A nanobody against a bacterial metallopeptidase family protein

The surface we are looking at belongs to a bacterial metallopeptidase family protein. Its strands present a largely hydrophobic floor, bordered by a helix that mixes acidic and aliphatic side chains and by loops containing proline. Our binder, a nanobody, covers this patch.

The target sequence is: MAATDFDQLVKRALKRIPAEFREIMQRENIAVVVLDWPDPQLVEEVLGDKTDLLYGLFTGIPLPDRQTQDMELPNIIHLFRGPLEQDFPAPGELEREVAITLFHEIGHFMGMDEETLEKRGYG

The starting nanobody is: EVQLVESGGGLVQPGRSLTLSCAASGFTGSIIVMGWYRQAPGKQRELVAAIVLEFIFYADSVKGRFTISRDNAKNSIYLQMNSLRPEDTALYYCAAAVYPRDEDLYWGQGTQVTVSS

The predicted pose of the binder on its target:
Amino acid sequence: MAATDFDQLVKRALKRIPAEFREIMQRENIAVVVLDWPDPQLVEEVLGDKTDLLYGLFTGIPLPDRQTQDMELPNIIHLFRGPLEQDFPAPGELEREVAITLFHEIGHFMGMDEETLEKRGYG
Amino acid sequence: EVQLVESGGGLVQPGRSLTLSCAASGFTGSIIVMGWYRQAPGKQRELVAAIVLEFIFYADSVKGRFTISRDNAKNSIYLQMNSLRPEDTALYYCAAAVYPRDEDLYWGQGTQVTVSS
């Protein structure tokens, strides 16, 4: 799928997330960016097996000291298009999985456990 | 042991260019952030540019003038600084974070950039 088509799919997936989560993304300055594939070593560290498919990862730009409440750096959800398209080649499946991935990353940012995420139908 | 080694600083005239280099070694985890920070005399250390995985961020004050790049084979990043101004004068630090990122930045010793006529 062309890169601009995937970006539009991500925008549609964001609309499937509860409004309260979208509001949190704006309040906490959370950006969504798209990458093709994660580094296999990173996959190994996150999932325990470098051959697994990593769909998303939440990171941020670290601040230079711990008293930086006057600095507003973005928090970043990375979506990995390669793994997502490989496991979910149909566009409707892909859109739903992108939404699930986004919800999971925001949920973990907020301290929600896997049971809570699954109970709300996003797991 | 983890090391970040900067090079390329110096004294230059306004409007000129410099390239900073930073080589990383000794990391046992994935480097998920590498970037350049700077500290001018009497000021707090501030972000200049960073690569978070493949996402590139620039401070507003340097957009369009500075370019960060990465050579993954050498675990190195570079900062091309064009159209230098006196206010770019600072000690420039390379920094890195590994997965999981929730605690410490690793820092280099810094390289001085002085822009003066």

Every structure and change in binding here is computed from modelled interfaces, and none is measured. Residues are numbered sequentially along each chain, without an antibody numbering scheme. Each variant makes one substitution in the running best, which at first is the starting nanobody.

We begin in CDR1 with G29I, which ranks far worse than the start. The glycine only grazes target E45, and with isoleucine the model finds no reliable placement for the nanobody. The loop may need glycine's small size or backbone freedom.

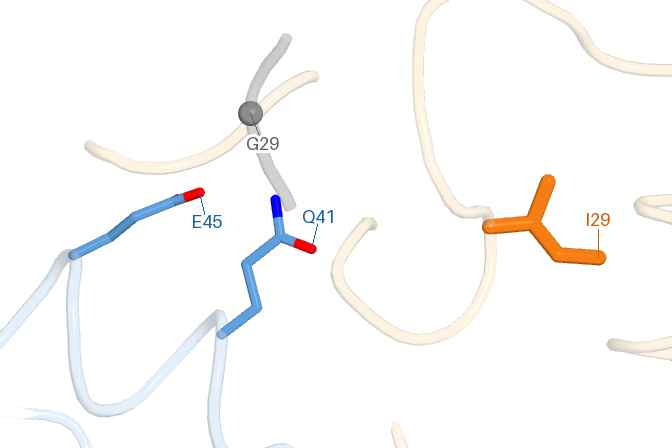
G29I is laid onto the earlier pose near target Q41 and E45, with the old side chain gray, the new one orange and target residues blue. Here and below, any dashes link polar atoms that lie close in one sampled model; a bond that most other predictions lack is treated as absent in the text.

Next door, S30G makes predicted binding much weaker. The serine hydrogen-bonds to target E45 through both backbone and side chain, while the glycine variant has no dependable pose. Losing the hydroxyl plausibly loosens an anchor on the helix.

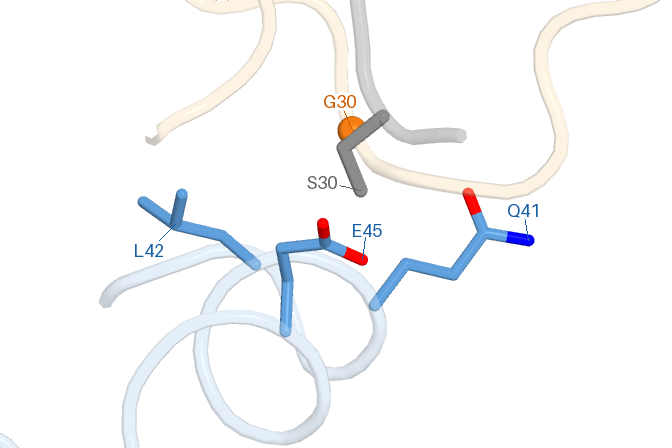
S30G is shown with target Q41, L42 and E45.

In CDR3, Y99N ranks about level with the start and is not kept. The tyrosine lies against target L42, E45 and V46, whereas asparagine makes no lasting contact. The nanobody shifts, and new contacts, including binder P100 with target L57, may compensate.

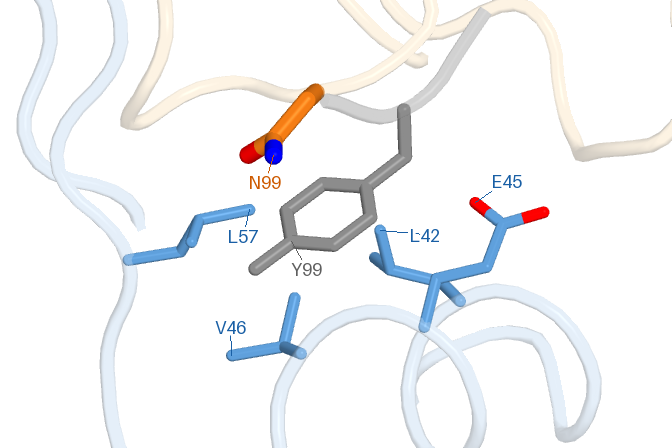
Y99N is shown with target L42, E45, V46 and L57.

A50D, in CDR2, scores far below the start. Alanine just brushes target I61, and aspartate leaves the pose uncertain. Burying a charge beside that hydrophobic side chain is probably costly.

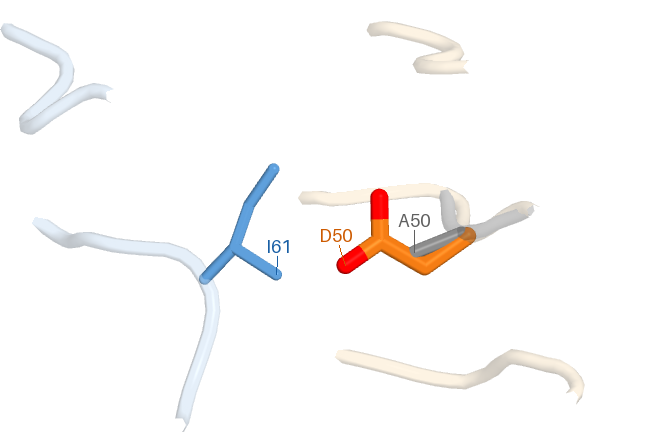
A50D is laid onto the earlier pose beside target I61.

E103Y, in CDR3, ranks better and becomes the running best. Neither glutamate nor tyrosine holds a steady contact with the target here, although binder I32 now meets target T59. The contacts at position 103 do not explain the gain.

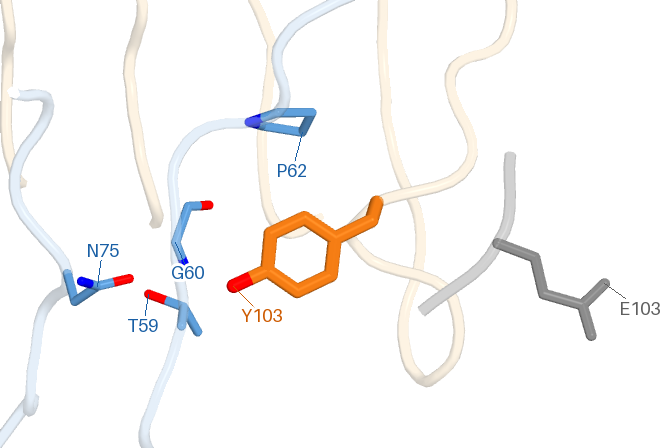
E103Y is shown near target T59, G60 and P62, with the old binder laid onto the new pose.

With V33M in CDR1, the nanobody is far less likely to bind, by the model. The binder's valine rests on target P62, and methionine yields no convincing complex. The longer side chain may not fit against this loop.

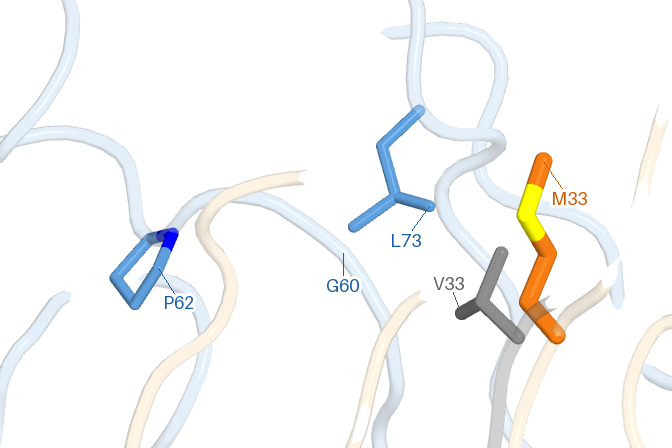
V33M is shown with target G60, P62 and L73.

Back at position 30, S30M scores far below the running best. Methionine touches target D39, Q41 and L42, but the serine's hydrogen bonds to target E45 disappear. The pose shifts, and binder L47 and F57 lose target L73. Together with the glycine result, this suggests a need for a small hydrogen-bond donor.

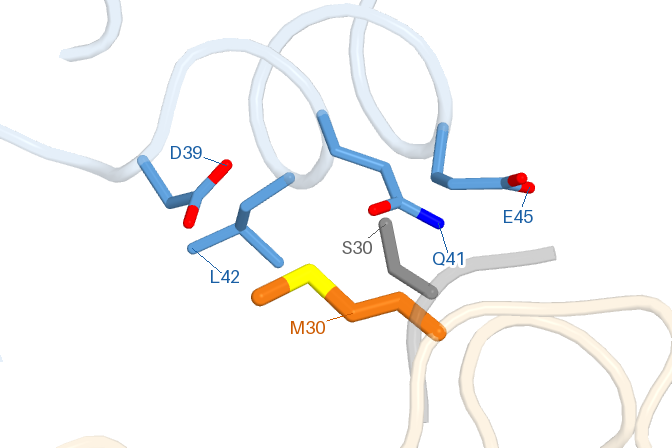
S30M is shown with target D39, Q41, L42 and E45.

At the base of CDR3, A97G makes predicted binding much stronger, and it joins E103Y in the running best. Alanine barely reaches target P62, and glycine has no steady contact, but the nanobody settles differently. Binder D102 meets target T59, while binder Y103 packs against target L73 and hydrogen-bonds to the backbone of target P74. Binder F57 gives up target L73. Removing a methyl group may give CDR3 the room or flexibility to engage.

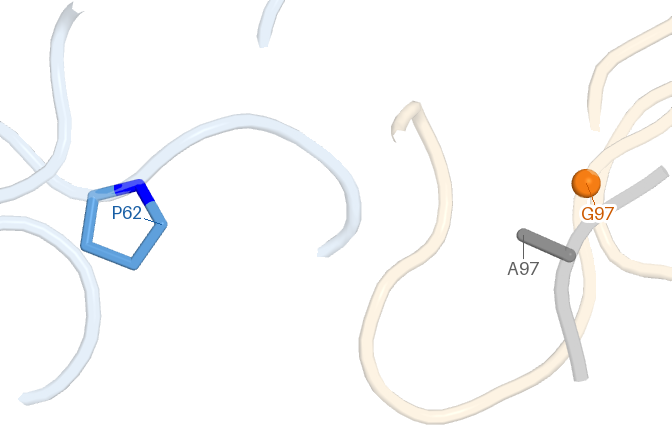
A97G is shown with target P62.

Further along CDR3, L105W ranks far worse than this new running best. Leucine sits against target M71, whereas tryptophan reaches target I61, P62 and D65. The nanobody moves, and binder S30 loses its hydrogen bonds to target E45. Accommodating the large ring seems to cost the anchor on the helix.

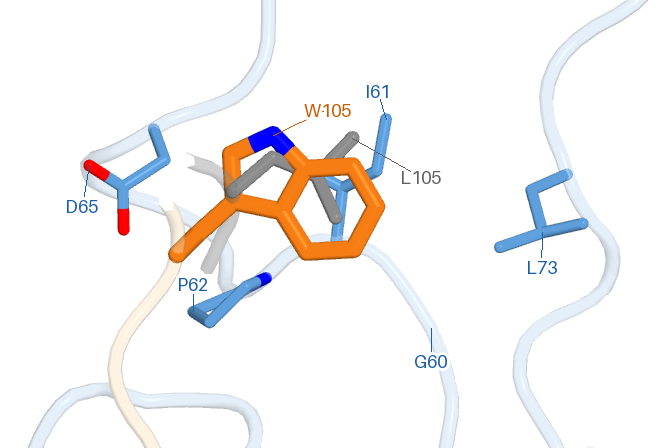
L105W is shown near target I61, P62 and D65, with the old binder laid onto the new pose.

Y99L leaves predicted binding essentially unchanged, so the tyrosine stays. Leucine only skims target L42, E45 and V46, where the ring packs, and contacts elsewhere rearrange. As with asparagine, the ring's packing appears dispensable.

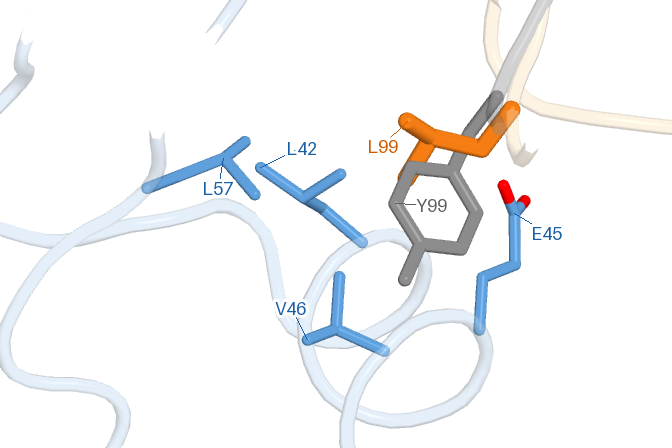
Y99L is shown with target L42, E45, V46 and L57.

Y103L scores far below the running best. Leucine keeps the contacts with target G60, I61 and L73, but loses both the packing against target P74 and the hydrogen bond to its backbone. Tyrosine's reach and polar tip probably supply something that hydrophobicity alone cannot.

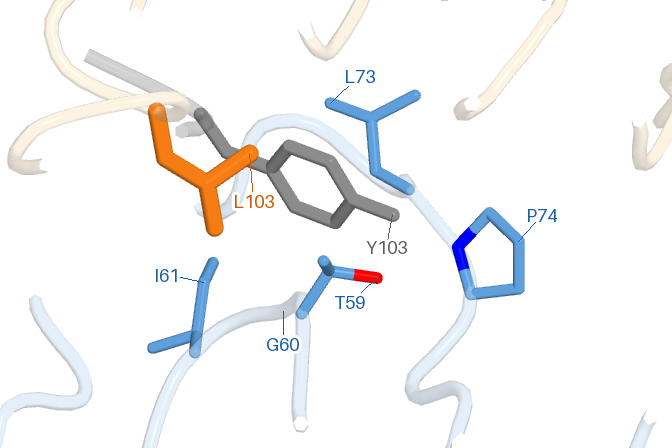
Y103L is shown with target G60, I61, L73 and P74.

In CDR2, V52A is far less likely to bind, by the model. Valine covers target I76 on the hydrophobic floor, and with alanine no trustworthy pose emerges. A lone methyl group is presumably too short to fill the space.

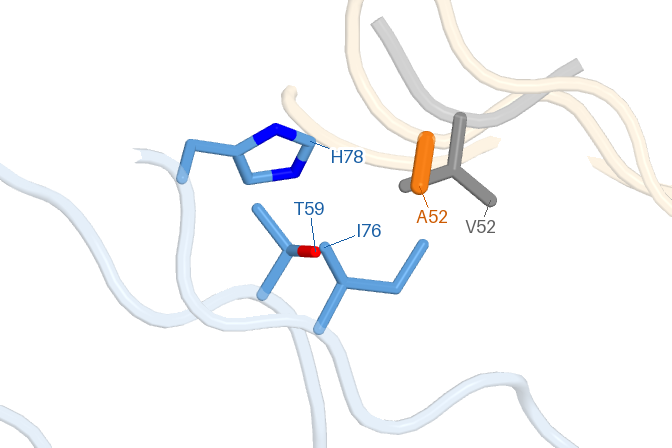
V52A is shown with target T59, I76 and H78.

At the same position, V52I ranks about even with the running best, which keeps its valine. Isoleucine retains target I76 and adds target P74. There seems to be room for the extra carbon, but little benefit from it.

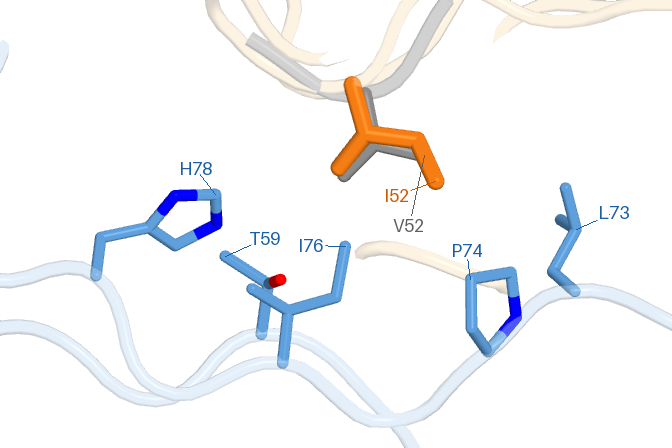
V52I is shown with target P74, I76 and their neighbours.

With V52H, predicted binding is weaker. Histidine touches target L73 and P74 as well as I76, but binder V33 loses target L73, and binder L47 loses a backbone hydrogen bond to target E72. A polar ring probably suits this hydrophobic spot less well than a branched aliphatic side chain.

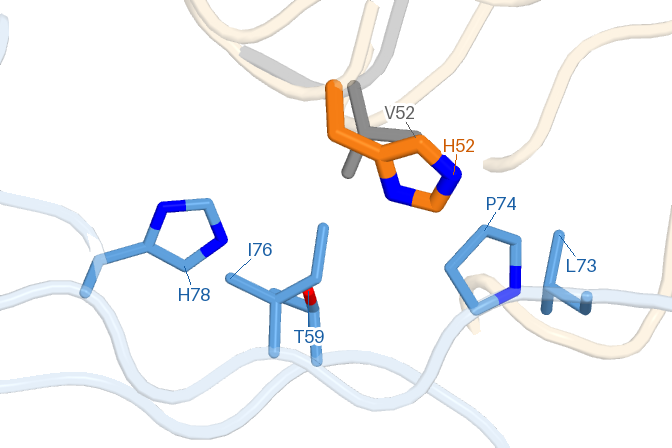
V52H is shown with target L73, P74 and I76.

One residue along, L53D ranks far worse. Leucine nestles among target L35, L42 and H78, where strands meet helix, and the aspartate variant cannot be placed with confidence. A carboxylate would likely shed water here with little in return.

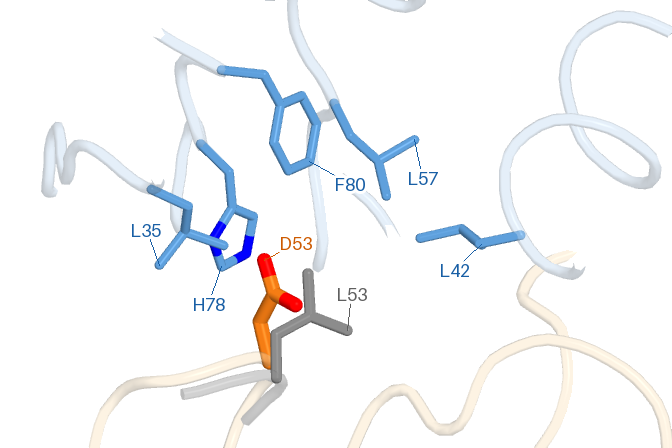
L53D is laid onto the earlier pose near target L35, L42 and H78.

L53F also scores far below the running best. Phenylalanine is hydrophobic, yet it gives no reliable pose in place of leucine's fit against target L35, L42 and H78. We can infer that shape matters here as well as polarity.

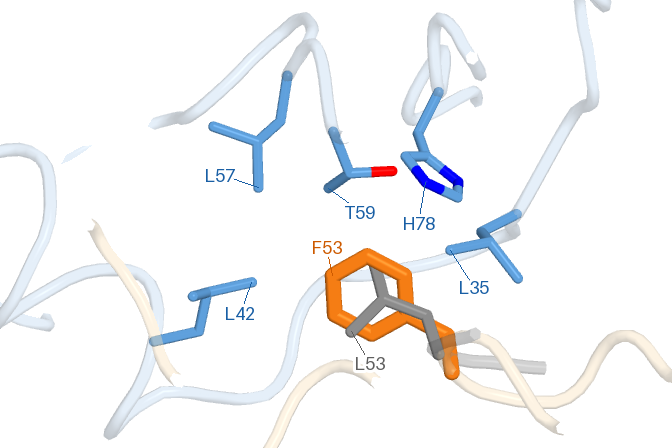
L53F is shown with target L35, L42 and H78.

F57Y, in CDR2, ranks better and is carried into the running best. Both rings lie against target P74, and the added hydroxyl shows no hydrogen bond to the target. Elsewhere, binder I32 gains target L42, binder R45 gains target M71, and binder Y37 moves its hydrogen bond from the backbone of target M71 to that of E72. Binder L47 and Y103 lose target L73. The benefit may be indirect, since the ring's own contact does not explain it.

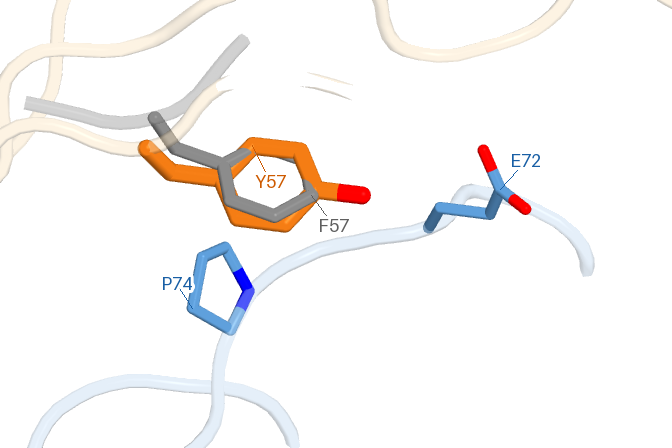
F57Y is shown with target E72 and P74.

In CDR3, Y99R makes predicted binding much weaker. Arginine gives up the tyrosine's packing on the helix and finds no steady partner, even with target E45 nearby. Binder R101 gains a salt bridge to target E105, but binder S30 loses target L42 and a hydrogen bond to E45. Since asparagine and leucine are tolerated, that disturbance is a likelier cause than the missing ring.

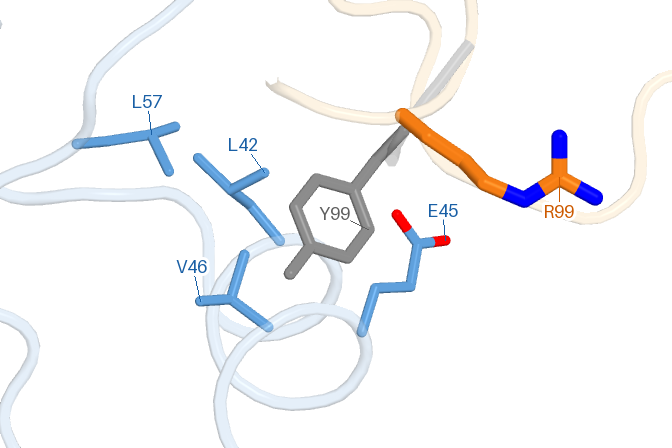
Y99R is shown with target L42, E45, V46 and L57.

The best design overall carries F57Y, A97G and E103Y. It ranks far better than the start, and its interface is predicted with confidence.

Its sequence is: EVQLVESGGGLVQPGRSLTLSCAASGFTGSIIVMGWYRQAPGKQRELVAAIVLEFIYYADSVKGRFTISRDNAKNSIYLQMNSLRPEDTALYYCAAGVYPRDYDLYWGQGTQVTVSS

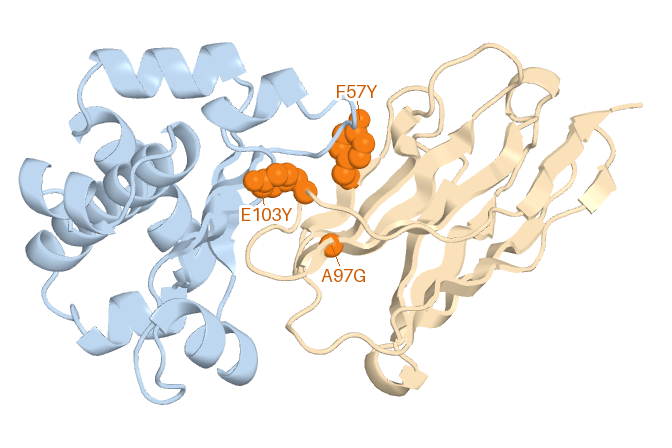
The whole final complex shows the target in pale blue and the binder in pale orange, with side chains that differ from the start as orange spheres.

So what does this target want from a binder? On the hydrophobic floor, the predictions favor aliphatic side chains of a matching size: valine or isoleucine at binder position 52 against target I76, and leucine at 53 among target L35, L42 and H78. At the helix they favor serine at 30, hydrogen-bonded to target E45. Binder position 99 is more forgiving, accepting tyrosine, leucine or asparagine.

Along the target's loops, the predictions favor a compact valine at binder position 33 and tyrosines at 57 and 103, with glycine at 97 apparently letting CDR3 settle. In the final complex, binder Y103 lies against target G60, I61, P62, D65 and Q69, and its hydrogen bond now goes to D65. The binder's framework residues Y37, R45 and W107 gather around target M71, though no variant tests them.

The predictions disfavor aspartate at binder positions 50 and 53, arginine at 99, and alanine or histidine at 52. They also disfavor the bulkier side chains tried at 29, 30, 33, 53 and 105, and new contacts that come at the expense of the hydrogen bonds between binder S30 and target E45.